A tyrosine at the tip of a helix, between a histidine and a glycine, is the landmark of this site, with a leucine and an isoleucine nearby and charged side chains all around. The target is an HTH araC/xylS-type domain-containing protein from Bacteroidota, possibly just one domain of it, and the binder is a 76-residue minibinder.

Target sequence: MNLYNDKILQLQKDIYSKQYLLEQMIRSKKFMDEHFAEKIQLGEISKSANLSKFHFVRLFKKHYGVTPNQYLIEKRVLEAKKLLASGKSVFESCADVGFESASTFSGLFKKITGVAPADYYSKKATLKK

Starting binder: SLEFPYNFRMLDVNRQRLKEAVAGAGSREEKLRRLKEALREIAREKGPEAAEPESPLAERILDDAARDELERIEYD

Backbone model:
């Protein structure tokens, strides 16, 4: 009786924990998608999910394939591509997507896309026509 | 020997696979379907623990990831 009930209670806890963690990963990604241009503190995201920062990073990477920091960097670069393609300057695009340093922005943009931001705008505008 | 399946280098390798998966697709819906399947394959390659049962929440994660990857391909 008690051993059987203990097994049932443990299975219920395991199912609830998996659903809760999946919900937190979805909420965290949505938050990053909506606030990517702001300063994001991963410690605050993990704390709101009742997770250590280490556990949050591991689970986010498990479900989305990249760490939260890598995801944020790539989200910002993607949004910068859109701004450059729409005709915004490199300086405006850097600021609008939340990079604090133009040199950091240019380095990461080139590492991810293969070209400097100034060359992307010129290249993309030409191809669009 | 590999401990970084989703660092910058591994991300580039997976991105090329995803681009190839949508090559020749005629519609956005077909591209998304192929991307979801490619993402499932990549996840399965991480090991047995990555083979989670399907659920509505897991499907939402996969749908979101596929849309993200298609958008990245479109702005490549």
């Amino acid at each position: 009786m008690n051993l059987y009930n203990d097994k049932i209670l443990q299975l219920q806890k395991d199912i609830y924990s998996k659903q809760y963690l999946l919900e937190q990963m979805i909420r965290s990604k949505k938050f990053m998608d909506e606030h990517f241009a702001e300063k994001i503190q991963l410690g605050e995201i993990s704390k709101s999910a009742n997770l250590s920062k280490f556990h949050f990073v591991r689970l986010f990477k498990k479900h989305y394939g990249v760490t939260p920091n890598q995801y944020l960097i790539e989200k910002r670069v993607l949004e910068a591509k859109k701004l450059l393609a729409s005709g915004k300057s490199v300086f405006e695009s850097c600021a609008d997507v939340g990079f604090e340093s133009a040199s950091t922005f240019s380095g990461l943009f080139k590492k991810i896309t293969g070209v400097a931001p100034a060359d992307y705008y010129s290249k993309k505008a030409t191809l669009k026509k | 020997s590999l401990e970084f399946p989703y660092n910058f280098r591994m991300l580039d390798v997976n991105r090329q696979r995803l681009k190839e998966a949508v090559a020749g697709a005629g519609s956005r819906e077909e591209k998304l379907r192929r991307l979801k399947e490619a993402l499932r394959e990549i996840a399965r390659e991480k090991g047995p623990e990555a083979a989670e049962p399907e659920s509505p929440l897991a499907e939402r994660i996969l749908d979101d990831a596929a849309r993200d990857e298609l958008e990245r391909i479109e702005y490549d």

All the structures and effects here are computed, with each design judged at its predicted interface, and none is measured.

At the start, the binder's third helix makes most of the contacts. Its L57, R60 and I61 gather around target I26, with I61 also reaching that tyrosine, Y64. Farther along, its D68 and E71 pair with target K29 and K82, and its Y75 lies against target L78, K81 and K82. The first helix adds F8, against target K111 and I112. Mutations are always in the binder, and each candidate is made from the running best, initially this design.

For L57→D, the model expects binding to fall sharply. The leucine, in the third helix, rests against target Q19, L22, E23 and I26, whereas the aspartate variant cannot be placed reliably. A carboxylate is probably a poor fit between hydrophobic side chains and a glutamate.

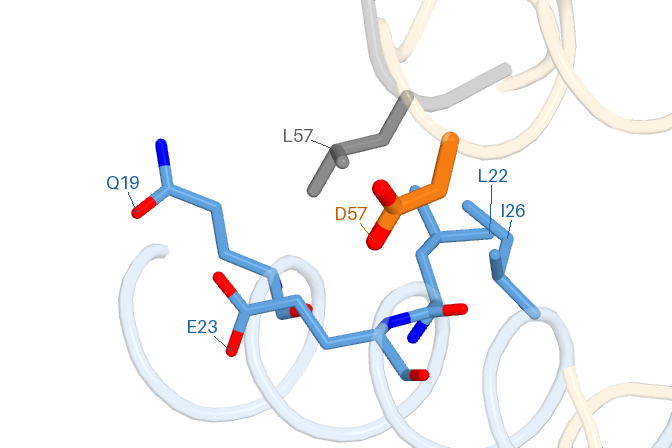
L57→D overlaid on the earlier pose by target Q19, L22, E23 and I26, with the old side chain gray, the new one orange and target residues blue. Here and below, any dashes link polar atoms that lie close in one sampled model; some don't hold up in repeat predictions, and the text doesn't count them.

For the D68→R variant, the predicted interface binds worse. Midway along the third helix, the aspartate forms a salt bridge with target K29 and a hydrogen bond with Y71, though it sits near the like-charged D33. Arginine instead leans on target Y71 and pairs with target E74, and the binder shifts. The new pairing apparently does not repay the loss of K29.

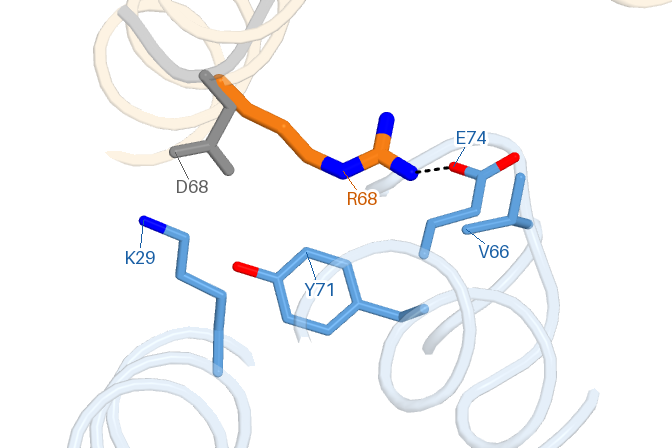
D68→R with target K29, V66, Y71 and E74.

With R60→L/R72→P, computed binding is much weaker, and no dependable pose emerges. In the starting design R60 lies against target I26, while R72 only grazes target E74 and L78. Proline could disrupt the third helix, but this pair cannot tell us which mutation does the harm.

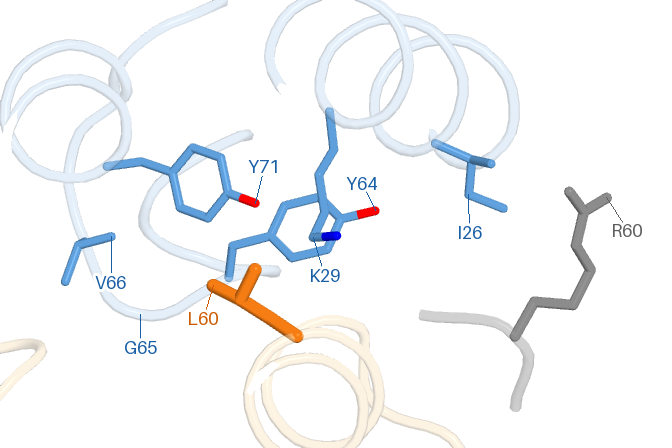
R60→L overlaid on the earlier pose, near target I26, K29 and Y64.

The F8→N/R60→H variant is predicted to bind far less avidly than the running best. Asparagine removes the first-helix ring that meets target K111 and I112, and histidine shortens the side chain over target I26. Either could matter, and the modelled complex is too uncertain to show new contacts.

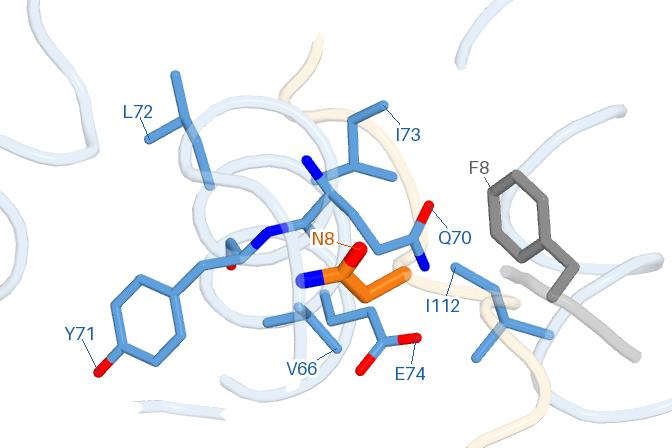
F8→N overlaid on the earlier pose, near target V66, Y71, E74 and I112.

In the presence of I61→Y, predicted binding is enhanced, and this becomes the running best. Tyrosine keeps the isoleucine's contacts with target I26, H63 and Y64 and adds a hydrogen bond to the H63 backbone. The binder also shifts, bringing its F4 onto target L22 and its N7 into a hydrogen bond with the target K62 backbone. A ring with a polar tip seems well suited to a hydrophobic patch edged by exposed backbone.

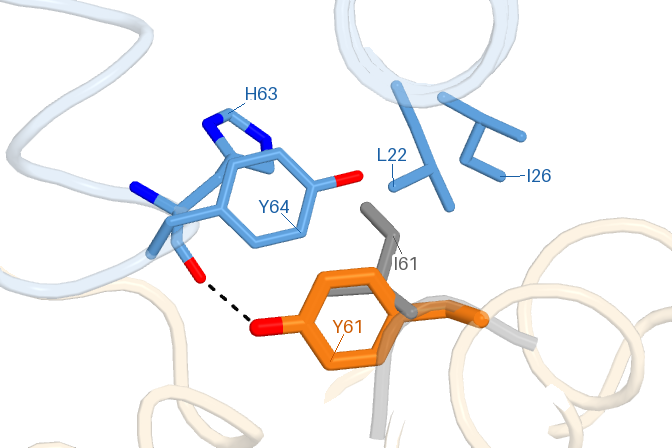
I61→Y with target L22, I26, H63 and Y64.

The predicted effect of F4→Y/A65→I is favorable, and both are carried forward. In the binder's N-terminal loop, Y4 keeps the phenylalanine's packing on target L22 and H63, while the contact with K62 becomes a hydrogen bond between backbones. In the third helix, I65 reaches target Y64, where alanine had no steady partner. Binder N7 and F8 also close on Y64, with F8 bonding to it backbone to backbone.

Binder N7 gives up its bond to target K62, and salt bridges from binder R9 and E52 to target E74 and K18 disappear. Enclosing Y64 plausibly outweighs these losses, though neither mutation can claim the gain alone.

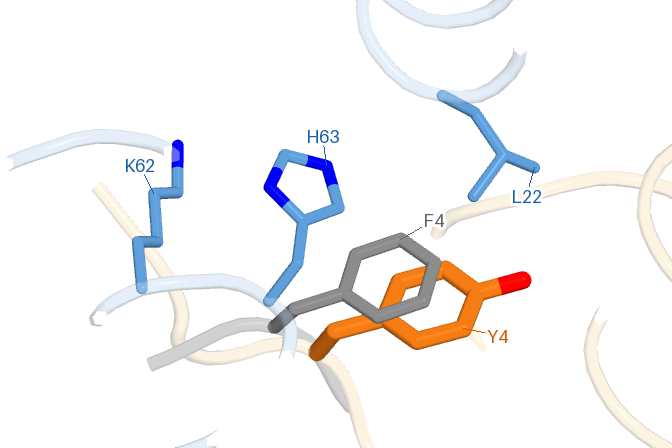
F4→Y with target L22, K62 and H63.

For R60→L alone, the model expects binding to drop steeply, and it finds no trustworthy pose. Leucine looks like a natural partner for target I26, so the arginine's packing there does not explain the result. Its length or charge may matter, and the earlier R60→L/R72→P loss need not have come from proline.

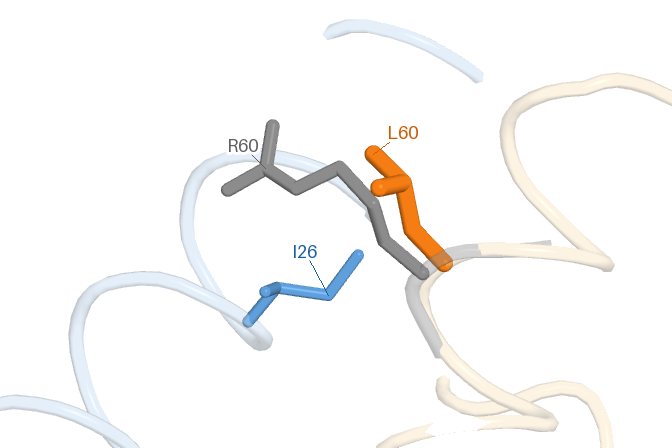
R60→L overlaid on the earlier pose, beside target I26.

For the F8→Y/A58→S variant, the modelled interface binds better, making it the running best. By now binder F8 sits against target K29, Y64 and Y71. Tyrosine keeps Y64, Y71 and the backbone bond to Y64, and exchanges K29 for V66. In the third helix, S58 only brushes target L22, as alanine did. The visible change is at position 8, but its contribution is not isolated.

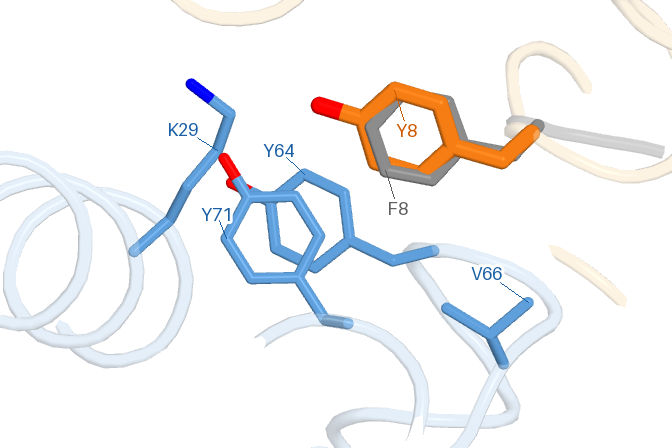
F8→Y with target K29, Y64, V66 and Y71.

Y75→D/D76→E gives weaker computed binding. Near the binder's C-terminus, Y75 lies on target K81 and K82 and makes backbone hydrogen bonds with K81 and Y120. Aspartate loses all of this and just skims target K124, while E76 loses the previous faint touch on K81. Binder R72 also parts from target E74, although binder Y8 and D64 gain contacts with K29. The lysines near position 75 may be more useful as a packing surface than as charges.

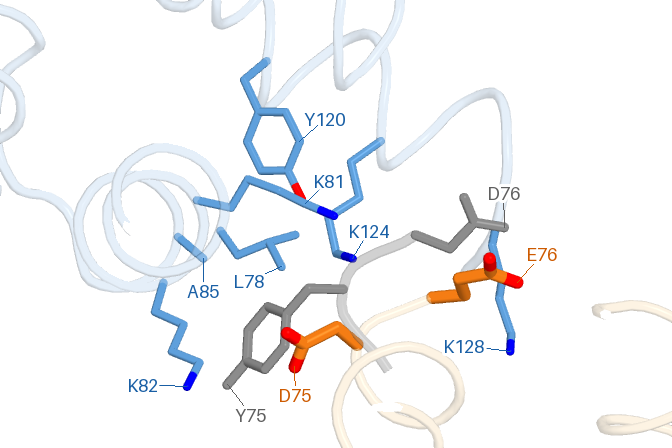
Y75→D/D76→E with target L78, K81, K82, Y120 and K124.

The Y61→I/Y75→F variant is expected to bind less avidly than the running best. Isoleucine holds target L22 and I26 but lets go of H63 and Y64, hydrogen bond included. Phenylalanine preserves the contacts of Y75 and adds target A85. Elsewhere, binder Y4 leaves target L22 and L57 leaves E23, while new contacts form with K29 and E23. Position 61 is the likelier cause, given the earlier gain from tyrosine there.

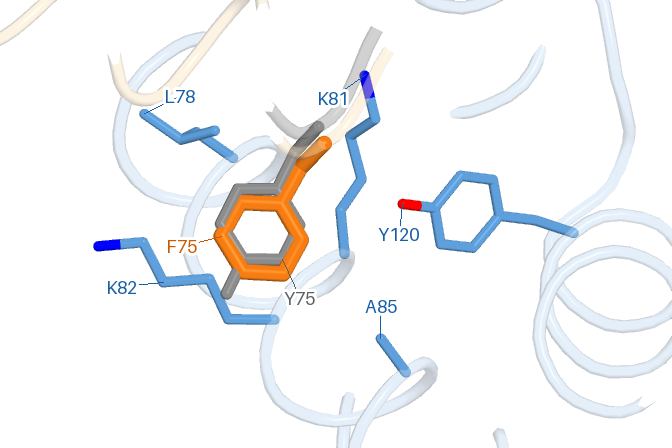
Y75→F with target L78, K81, K82, A85 and Y120.

With E74→V in the binder, predicted binding is greatly diminished. This glutamate, late in the third helix, makes a backbone hydrogen bond with target K124, whereas valine has no lasting contact. Binder Y61 also loses its packing on target H63 and R72 its salt bridge to the target's own E74, though R60 gains one to E23. Valine is a poor helix former and may unsettle this end of the binder.

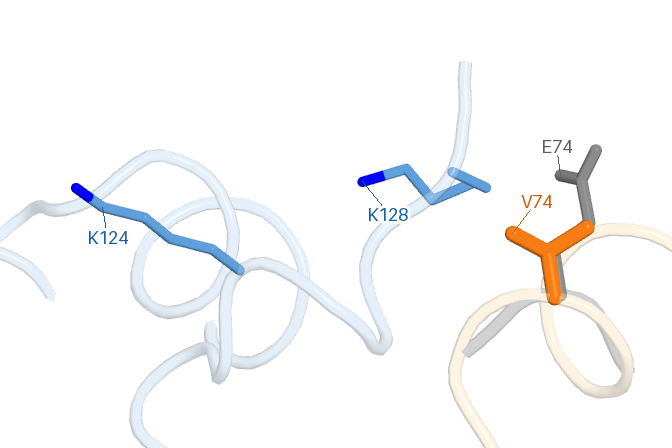
Binder E74→V with target K124 and K128.

The computed effect of L57→G/Y75→E is strongly unfavorable, leaving the binder without a credible placement. Glycine removes the side chain that meets target Q19, L22 and E23, and glutamate replaces the ring on K81 and K82. Both ends of the third helix's contact face change at once, so the blame cannot be divided.

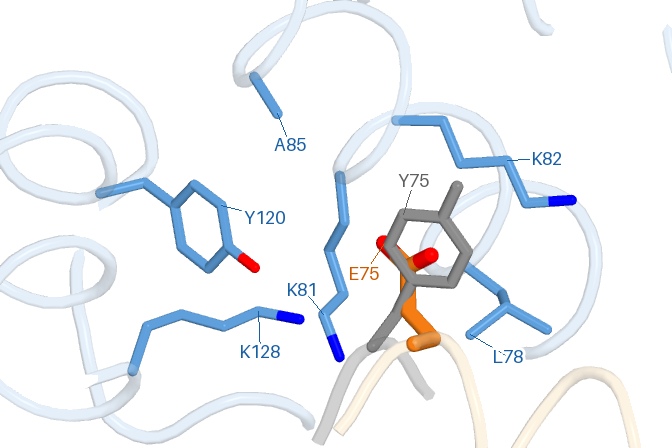
Y75→E with target L78, K81, K82, A85 and Y120.

For L2→A, the model expects binding to hold, and the running best stays as it is. Either side chain in this N-terminal loop position scarcely reaches target K62, so there is probably little to lose.

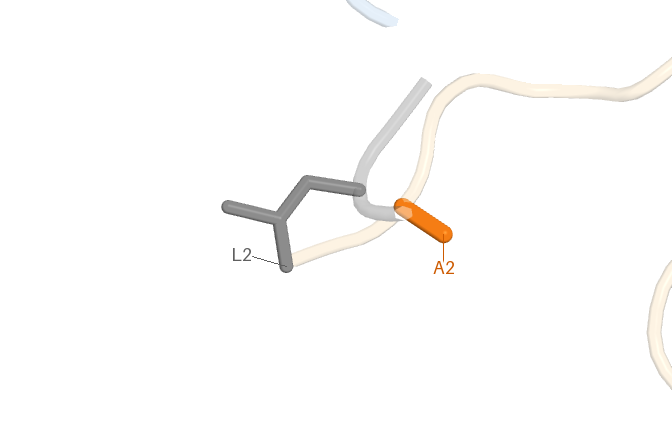
L2→A, with no target residue near enough to draw.

For the Y61→I/Y75→D variant, the predicted interface binds far worse and has no reliable geometry. The pair removes one ring from target L22, I26, H63 and Y64 and another from K81 and K82. Set beside the milder loss with Y61→I/Y75→F, this suggests that an aromatic residue at 75 does real work.

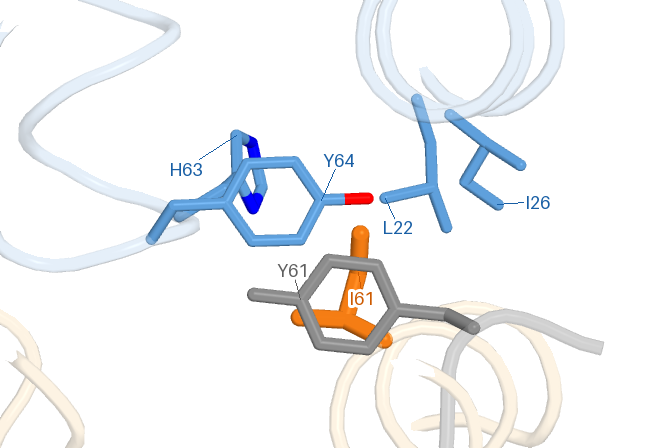
Y61→I with target L22, I26, H63 and Y64.

Computed binding is essentially unaltered by L57→V, which is not adopted. Valine keeps target L22 and E23 but falls short of Q19, and binder R60 picks up a salt bridge to E23. Taken with the aspartate and glycine variants, this suggests that position 57 needs hydrophobic character but can spare a little length.

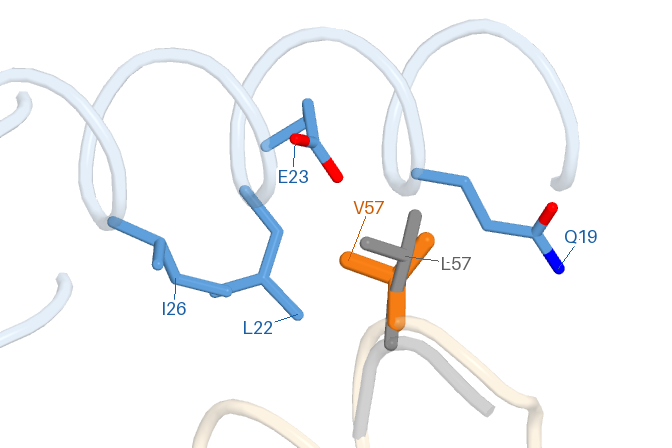
L57→V with target Q19, L22, E23 and I26.

The Y8→L/D64→S variant is predicted to bind less avidly than the running best. Leucine retains target Y64, its backbone bond and V66, but misses Y71. In the third helix, S64 hydrogen-bonds to target K29, which the aspartate only grazed along with I26. Binder R60 and D68 gain polar contacts with target E23 and Y71, while binder Y4 loses target L22 and R72 loses target E74. The missing ring may matter, but it is one change among several.

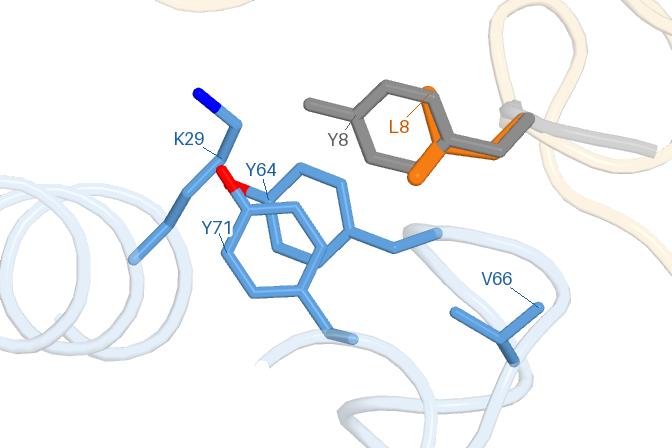
Y8→L with target K29, Y64, V66 and Y71.

With D68→K/Y75→G, modelled binding is severely diminished, and the binder's position is unresolved. Lysine puts a positive charge where aspartate paired with target K29, and glycine strips away the ring lying on K81 and K82. Both look costly in light of earlier candidates.

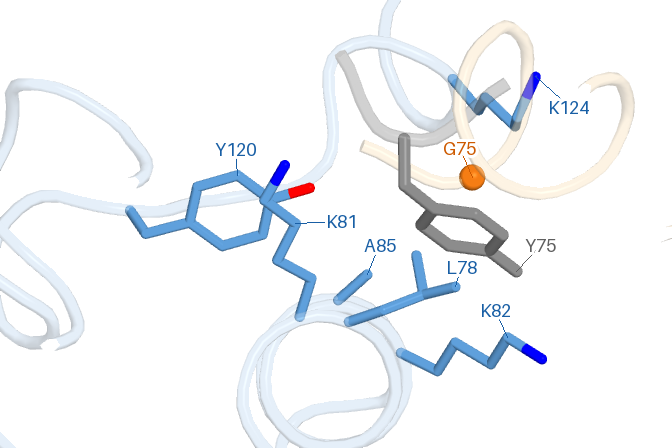
Y75→G overlaid on the earlier pose, by target L78, K81, K82 and Y120.

The predicted effect of R60→Y/Y61→Q is very unfavorable, with no convincing complex. The arginine over target I26 gives way to a ring, while its neighbor loses the ring that spans L22, I26, H63 and Y64. Glutamine can form hydrogen bonds but presumably cannot cover that surface, and the arginine's loss may contribute too.

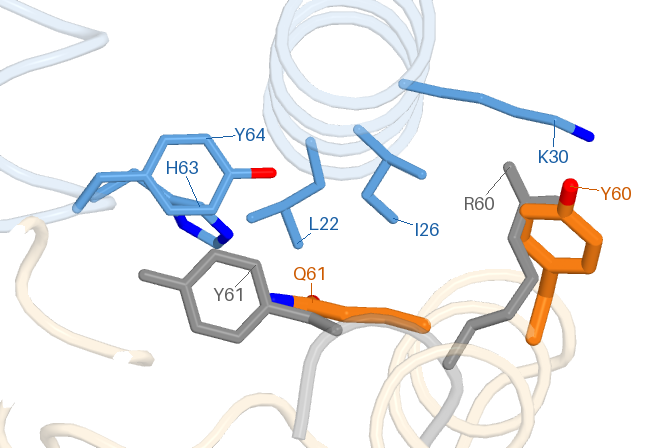
R60→Y/Y61→Q with target L22, I26, K30, H63 and Y64.

For N7→F/E74→Y, the model expects binding to fall a long way. Just before the first helix, N7 fits against target Y64 and G65, whereas phenylalanine hardly meets G65. Binder Y74 keeps the backbone bond to target K124. The binder shifts, its Y75 gaining target L78 and its L57 losing L22. The ring at 7 may be too bulky for this turn, but both replacements of binder E74 accompany large losses, so the K124 bond alone evidently is not enough.

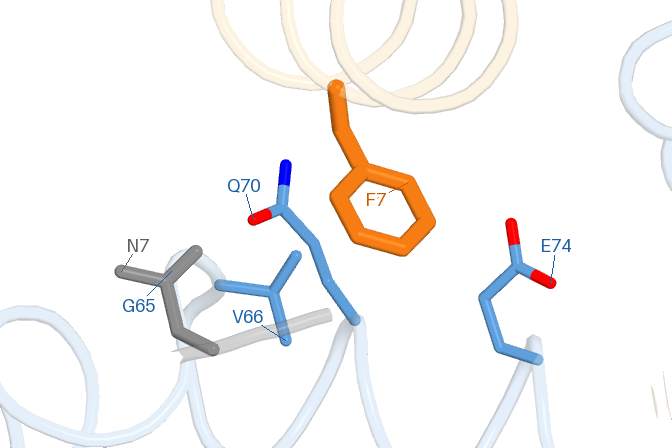
N7→F by target G65, V66, Q70 and E74, with the old binder overlaid on the new pose.

The best design overall carries F4→Y/F8→Y/A58→S/I61→Y/A65→I. It is predicted to bind far better than the starting design, with a confidently modelled interface.

Final binder: SLEYPYNYRMLDVNRQRLKEAVAGAGSREEKLRRLKEALREIAREKGPEAAEPESPLSERYLDDIARDELERIEYD

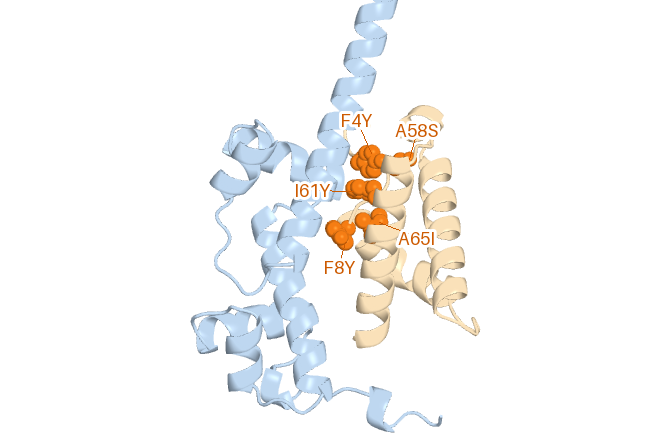
The final complex, with the target pale blue, the binder pale orange and the side chains that differ from the start as orange spheres.

The predictions favor a binder that surrounds target Y64 and covers the adjoining L22, I26 and H63. The clearest preference is tyrosine at binder position 61, supplying both packing and a hydrogen bond to the target backbone. Aromatic residues at 4 and 8, a compact asparagine at 7 and isoleucine at 65 complete that arrangement, although they are only ever varied alongside other mutations.

Along the third helix, the predictions favor leucine or valine at 57, arginine at 60, an acid at 68 facing target K29, glutamate at 74, and an aromatic ring at 75 against target K81 and K82. Binder E71 and R72 add salt bridges to target K82 and E74. They disfavor an acid at 57, a positive charge at 68, and acids or glycine at 75, and every candidate that replaces binder R60 or E74 is predicted to bind much more weakly.